A two-helix grip on a Pseudomonas PEBP-family protein

The surface in question is mostly greasy, with a charged rim. On the target, a PEBP family protein from Pseudomonas, a helix near the start of the chain offers L5, L6, V9 and L10. Beside it lie a loop running from A86 to A90, the neighboring F91, and a polar stretch around N124 and S125. Arginines R8 and R13 add positive charge. The binder, a 92-residue minibinder, covers this surface with its first two helices and the loop joining them.

Every structure and every outcome described here was computed; nothing was tested in a laboratory.

Target sequence: MLSRLLGRVLRGRSATENKLIWNQKAVAFAPVNIDLRSPAFASMQQIPVSHVGSAAGGNLSPALEWSGLPPGTKELALIIEDGDAALPFAFVHAIAVGITPELNGLPVGALSSASRGLVTLGRNSFGSTTYSGPSPLRGHGPHRYSFQLLALDRALYFESPPNRTQLLRAMTGAVIGRGRLDGVHERS

Starting binder sequence: MHKEIKEVLEEAAKYFSKIYDMLARNGGEDMDALLRYMASVFKELVDKGYKELGIDKKFNEEHVDYIIELFKKYSEFVDTKKLKKYLKEEIQ

Co-folded model of the target and the binder:
């Protein structure tokens, strides 16, 4: 067997950083003033197995902590994307909107239908409104999973769980600050 | 066609069929870009696969036809007419 040839070919095609919502016009001009952290992993470190996708892990969203929200923040949005996806676009693992600026974090598992009003969930690339943890192709190499927290100067309203395109459209002109935490996961 | 090339093409077709169908069910944005991307990947798989096997062959119509058979087998939603067009465009 040509050992892991598919993963090796796709590894050479992993540069989707410019496709992250972070780099879109509606977002990229906002100041990077939010300090976003997780007690589960440090920036660019391995995401623990409890937060990895259900094929290999617990599929729980990691706890998040943040500070430095700009004055005038009315609402936060969070989007988790795989910027190293073996696709011509970034792959969305979770969307959460309606996060009050009174919060300075989210607990483990908050990105699920049992969030009890802490967030309003959007639709990820799997068609789910629940966090879908890392599950990269074997042999493709390490993937960065970008947790992107966006401060908005107004509340957003959606008739149904927003996908990435709907979120990006709705927050155009509203993003006044942002923060990012990247974690890493690889399947060999 | 060499057995190991067939195996790699089948692995890739299963992988992309799963992703394509999932995205198509969820609103189907950027599907044309995905088809073009897939065609490019299949060409590279064949060319690199033969190179690693030490065989002097490149991506051609035989591979195109086989890949289309695989997507007809594994995918509900792939536009095989468009995919075939893009695969043929990858032949040198």
């Amino acid at each position: 067997m040509l050992s892991r040839l598919l993963g090796r070919v796709l590894r050479g095609r992993s540069a989707t950083e410019n496709k992250l919502i972070w780099n879109q016009k509606a977002v990229a001009f906002a100041p990077v003033n939010i300090d976003l952290r997780s007690p589960a992993f440090a920036s660019m470190q391995q995401i623990p197995v409890s937060h990895v996708g259900s094929a290999a892990g617990g599929n729980l969203s990691p706890a998040l902590e943040w500070s430095g929200l700009p004055p005038g923040t009315k609402e936060l949005a969070l989007i988790i994307e795989d910027g190293d996806a073996a696709l011509p676009f970034a792959f969305v693992h979770a969307i959460a909107v309606g996060i009050t600026p009174e919060l300075n974090g989210l607990p483990v598992g908050a990105l699920s239908s049992a969030s009890r009003g802490l967030v309003t969930l959007g639709r990820n690339s799997f068609g789910s409104t629940t966090y879908s943890g890392p599950s990269p192709l074997r042999g493709h190499g390490p993937h960065r999973y970008s947790f992107q927290l966006l401060a908005l100067d107004r509340a957003l309203y959606f008739e149904s769980p927003p996908n990435r395109t709907q979120l990006l459209r709705a927050m155009t002109g509203a993003v006044i600050g942002r923060g990012r935490l990247d974690g890493v996961h690889e399947r060999s | 066609m060499h057995k190991e090339i067939k195996e790699v093409l089948e692995e890739a077709a299963k992988y992309f069929s799963k992703i394509y169908d999932m995205l198509a069910r969820n609103g189907g944005e950027d599907m044309d870009a995905l088809l073009r991307y897939m065609a490019s990947v299949f060409k590279e798989l064949v060319d690199k696969g033969y190179k690693e096997l030490g065989i002097d062959k490149k991506f051609n119509e035989e591979h195109v036809d086989y890949i289309i058979e695989l997507f007809k087998k594994y995918s509900e939603f792939v536009d095989t007419k468009k995919l075939k067009k893009y695969l043929k465009e990858e032949i040198q």

In the starting design, Y37 on the binder's second helix reaches L10, R13 and the 86–88 loop, while E44 and E52 form salt bridges with R13 and R8. Replacements were tried on the best design so far, the current lead.

Trial 1 was G28D, in the loop between the binder's helices. It is predicted to stabilize the complex, and it became the current lead. Glycine has no side chain and made no steady contact here. D28 rests against the target's N163 and hydrogen-bonds to T165, so the likely benefit is a polar partner for a polar patch. Nearby, binder residue E29 gave up its own hydrogen bond to T165 and settled against F89.

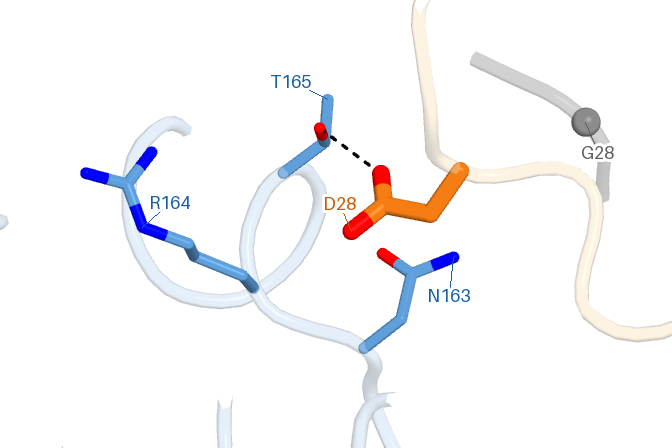
Close-up of G28D, with the old binder laid onto the new pose: old side chain gray, new one orange, target residues N163, R164 and T165 blue. Here and below, any dashes link polar atoms that lie close in one sampled model; the text follows the consensus of the predictions, so the two can differ.

Trial 2 was L45P, in the binder's second helix. The replacement is predicted to destabilize the complex, so the lead stayed as it was. L45 had nestled among L5, L6 and V9 of the target; P45 kept only V9. Proline is smaller than leucine and fits poorly within a helix, which may explain the loss. A new salt bridge from D28 to R123 did not make up for it.

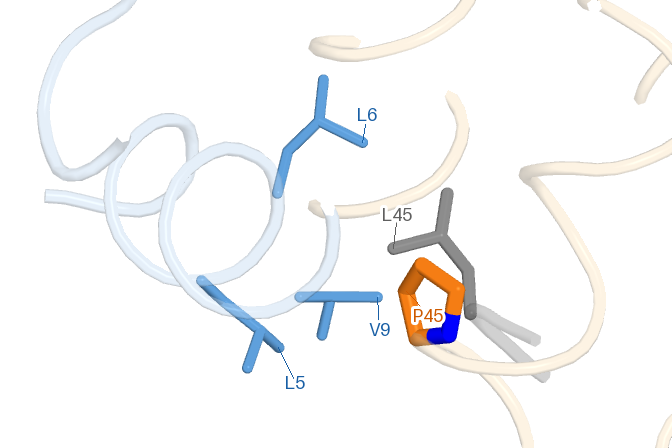
Close-up of L45P beside target residues L5, L6 and V9.

Trial 3 combined E11Q + N26M + E29I + Y37K. Together they are predicted to be very harmful, and none was kept. Q11 still touched L6, I29 still touched F89, and M26 moved from R123 to N124 and S125. The largest change was at position 37, where tyrosine's broad contacts and its hydrogen bonds to the backbone of R13, A86 and L87 shrank to faint touches. Lysine also brings positive charge near R13, a plausible part of the problem, though the four replacements cannot be separated.

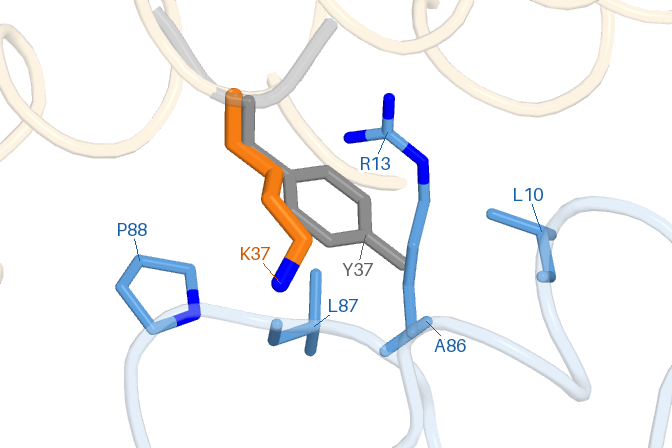
Close-up of Y37K beside target residues L10, R13, A86, L87 and P88.

Trial 4 combined Y15F + M22W + E29Y + E44D. The set is predicted to stabilize the complex, and all four replacements were carried forward. F15 kept its predecessor's contacts with L6 and L137, and W22 still covered F91 and F126. Y29 stayed against F89 and added a hydrogen bond to S125, while D44 kept the salt bridge with R13 but left V9. Aromatic side chains facing the target's phenylalanines may have helped, but the gain belongs to the group.

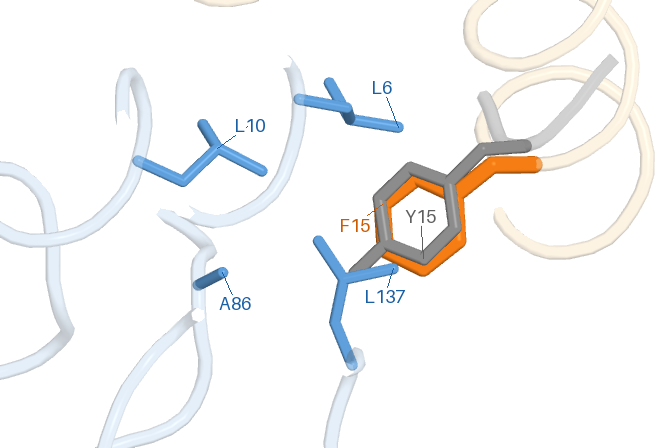
Close-up of Y15F beside target residues L6, L10, A86 and L137.

Trial 5 was F16L, on the binder's first helix. It is predicted to be harmful, and F16 was retained. The phenylalanine had only grazed L6, and the leucine had no steady contact at all. Y37 also lost its contact with L10 and its hydrogen bond to the backbone of R13. Leucine is smaller and not aromatic, so it may simply fill this spot less well.

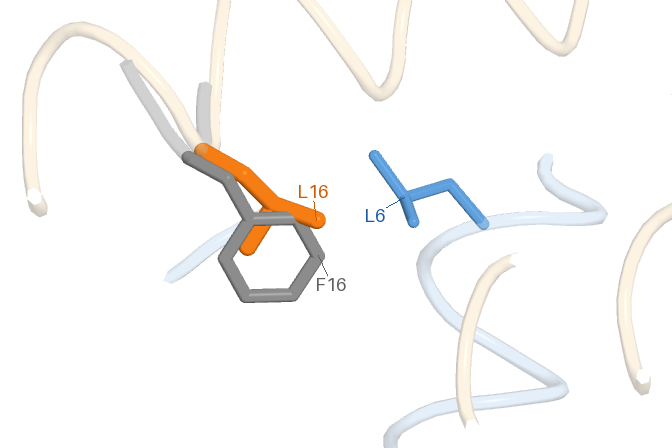
Close-up of F16L beside target residue L6.

Trial 6 was L53I, on the second helix. No real change is predicted, and the lead kept L53. Leucine had touched M1 and L2 of the target; isoleucine touched only L2. The two side chains are alike in size and greasiness, which fits the flat result.

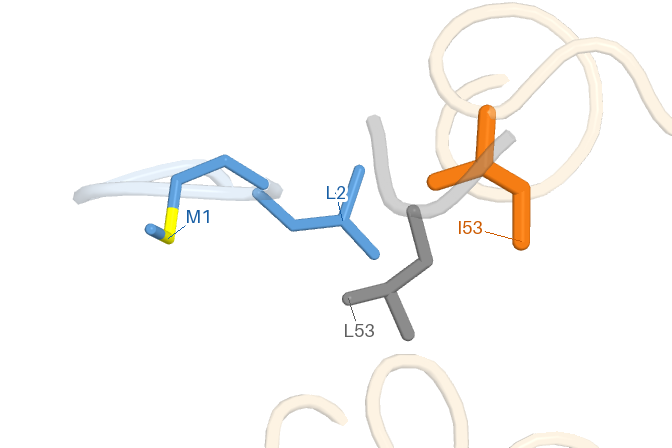
Close-up of L53I beside target residues M1 and L2.

Trial 7 was D44Q, which removes a negative charge facing R13. The predicted effect is again close to nil, and D44 stayed. The salt bridge disappeared, but Q44 formed a hydrogen bond to R13 and lay against V9. Those contacts may offset the lost charge.

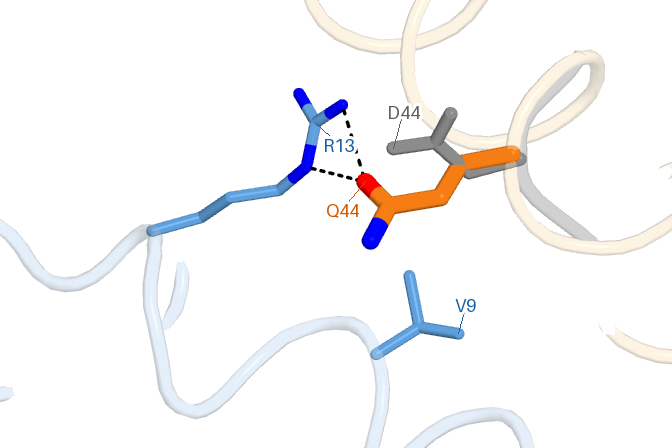
Close-up of D44Q beside target residues V9 and R13.

Trial 8 combined Y29L + Y37V + S40W + L53V. A large predicted loss followed, and the lead was unchanged. L29 had no steady contact, where Y29 had met F89 and S125. V37 held on to R13 and P88 only, without the tyrosine's hydrogen bonds, and W40 leaned on R13 in place of serine's hydrogen bond to it. V53 kept L2 but not M1. Lost polar contacts probably contributed, though no single replacement can be blamed.

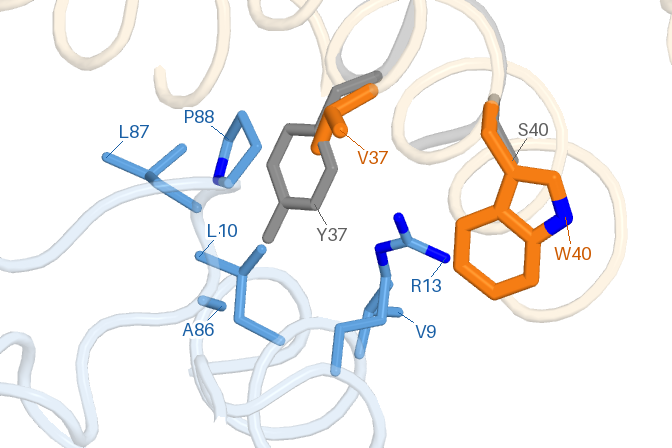
Close-up of Y37V and S40W beside target residues V9, L10, R13, A86, L87 and P88.

Trial 9 was L53F. Like isoleucine at this position, phenylalanine is predicted to be harmless but no improvement, so L53 remained. F53 touched L2 and not M1, and binder residue E4 also let go of M1. The added bulk brought no new contact with the target.

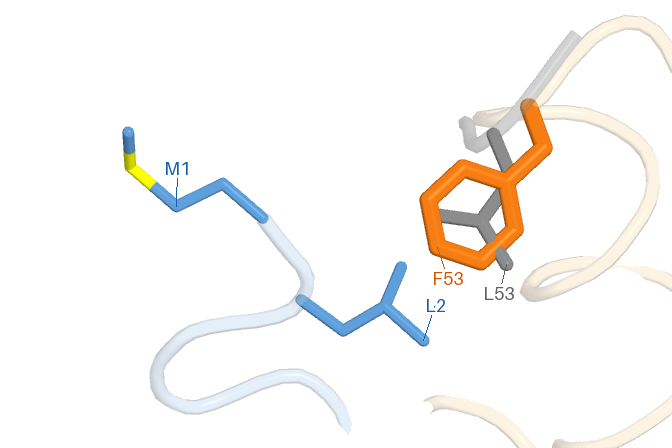
Close-up of L53F beside target residues M1 and L2.

Trial 10 was E11A, on the first helix. It is predicted to destabilize the complex, and E11 was kept. Glutamate had lain against L6, which the much shorter alanine barely reached; L53 also lost M1. Reduced reach is a reasonable explanation, if a partial one.

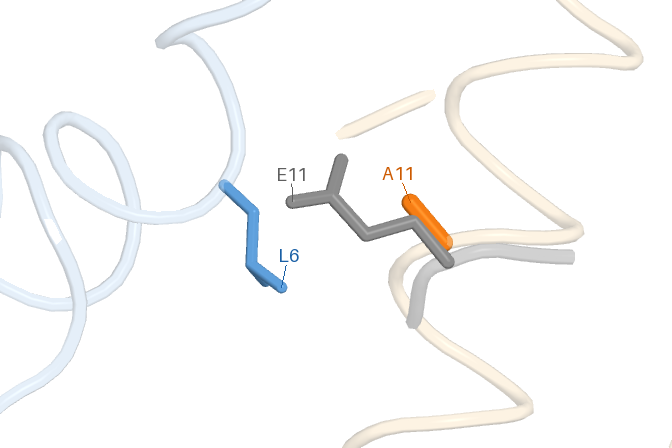
Close-up of E11A beside target residue L6.

Trial 11 was V41W, on the second helix where it faces the target's helix. The replacement is predicted to be strongly destabilizing and was dropped. W41 actually gained a contact with L6 while keeping L10 and R13. Yet Y37 lost L10 and its hydrogen bond to the backbone of R13, which suggests that the large side chain disturbed its surroundings.

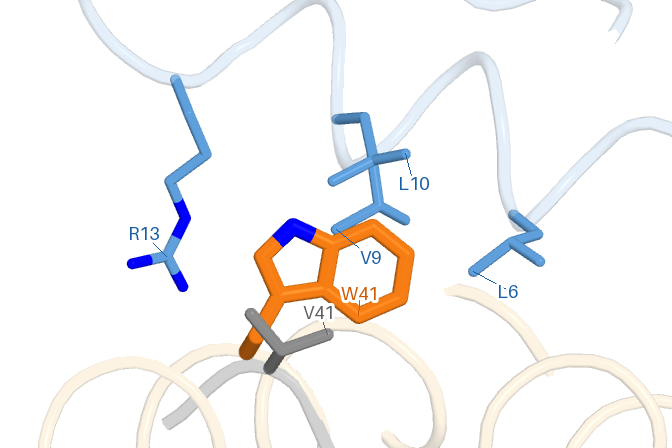
Close-up of V41W beside target residues L6, V9, L10 and R13.

Trial 12 was V41A, at the same position. This time there is a predicted gain, and A41 joined the current lead. The contacts alone don't explain it, since alanine only brushes V9, L10 and R13, where valine had sat firmly against L10 and R13. Set beside the tryptophan result, it suggests that a small side chain suits this tight spot.

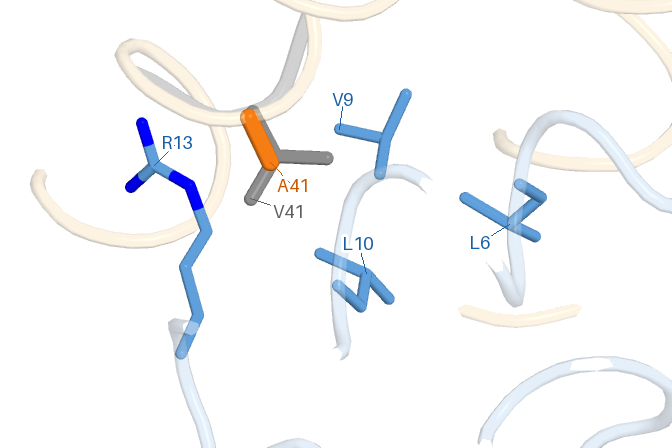
Close-up of V41A beside target residues L6, V9, L10 and R13.

Trial 13 was N26V, near the end of the first helix. It is predicted to make little difference, and N26 stayed. Asparagine's hydrogen bond to the backbone of N124 was lost, while V26 rested on S125. L23 gained F91 and D28 gained T165, so small losses and gains may have balanced.

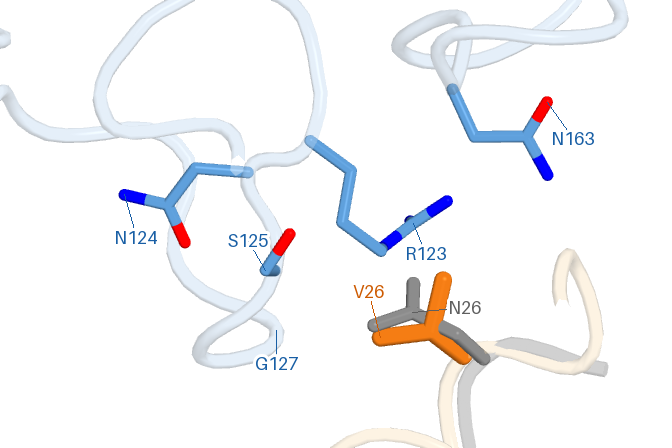
Close-up of N26V beside target residues R123, N124, S125, G127 and N163.

Trial 14 combined A12G + F15Y + F16N + K48Y. The predicted loss is large, and the lead did not change. G12 hardly met L6, and N16 lost the contact F16 had made with L10. Y15 kept both L6 and L137. Y48 held V9 but not L5, and removed a positive charge lying close to R8. Putting polar asparagine in a greasy spot is a likely liability, but the trial does not isolate it.

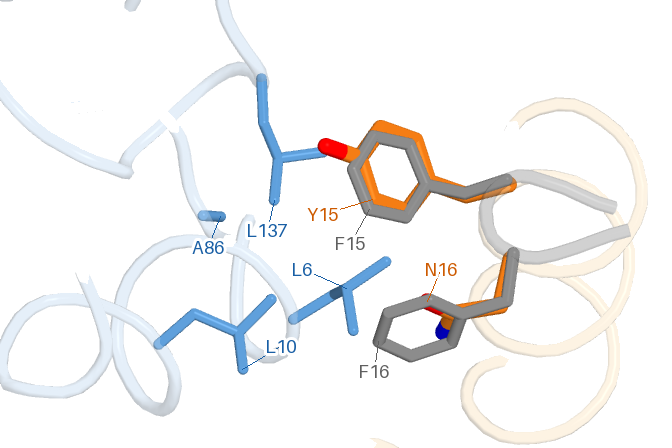
Close-up of F15Y and F16N beside target residues L6, L10, A86 and L137.

Trial 15 was L53I once more, now on the lead carrying A41. The outcome is again predicted to be about even, so L53 stayed. Both side chains touched L2, and the one listed loss was E4's hydrogen bond to the backbone of M1.

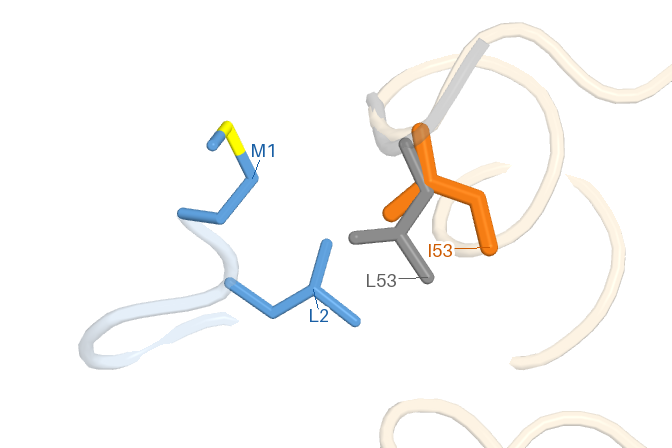
Close-up of L53I, in the lead carrying A41, beside target residues M1 and L2.

Trial 16 combined I19V + L34F + D44N + E52R. It is predicted to be severely harmful, and the lead stood. V19 kept L87, and F34 spread from F89 onto L87 and P88. But N44 only skimmed V9 and R13, losing the salt bridge, and R52 placed a positive charge near R8 where E52 had paired with it. Like charges repel, so that reversal probably hurt, though its share is unknown.

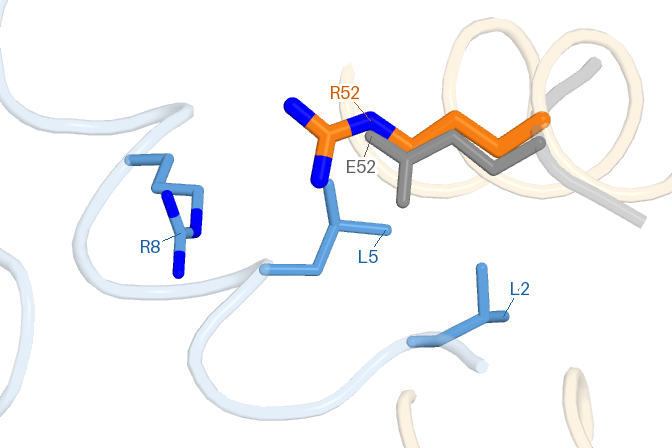
Close-up of E52R beside target residues L2, L5 and R8.

The best design overall is therefore the lead from trial 12, carrying G28D + Y15F + M22W + E29Y + E44D + V41A. It is predicted to be a large improvement on the start.

Final binder sequence: MHKEIKEVLEEAAKFFSKIYDWLARNGDYDMDALLRYMASAFKDLVDKGYKELGIDKKFNEEHVDYIIELFKKYSEFVDTKKLKKYLKEEIQ

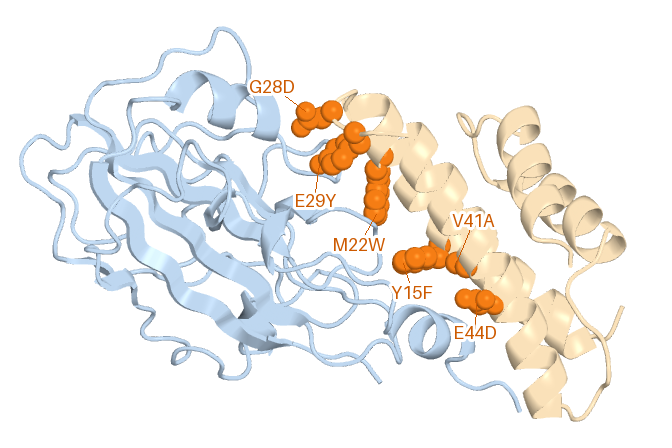
The whole final complex, target pale blue and binder pale orange, with the side chains that differ from the start as orange spheres.

What does this target want from a binder? The predictions favor greasy side chains against its helix: L45 over L5, L6 and V9, and an aromatic F16 near L10. Proline at 45 and leucine at 16 each did worse alone. Position 41 favors something small, with alanine ahead of valine and tryptophan far behind.

Y37 looks like a central anchor, joining aromatic contact to hydrogen bonds with the target's backbone; both sets that replaced it fared much worse, though each held other changes. Aromatics at 15, 22 and 29 came in with a successful group, so their separate worth is unproven.

Around the rim, acidic residues suit the arginines: D44 toward R13 and E52 toward R8. Glutamine was tolerated at 44, while arginine at 52 appeared only in a failing set and is best avoided. D28 suits the polar patch at N163 and T165, and E11 is worth keeping over alanine. Position 53 is forgiving among greasy side chains, and position 26 accepted valine, so both look like places with room to vary.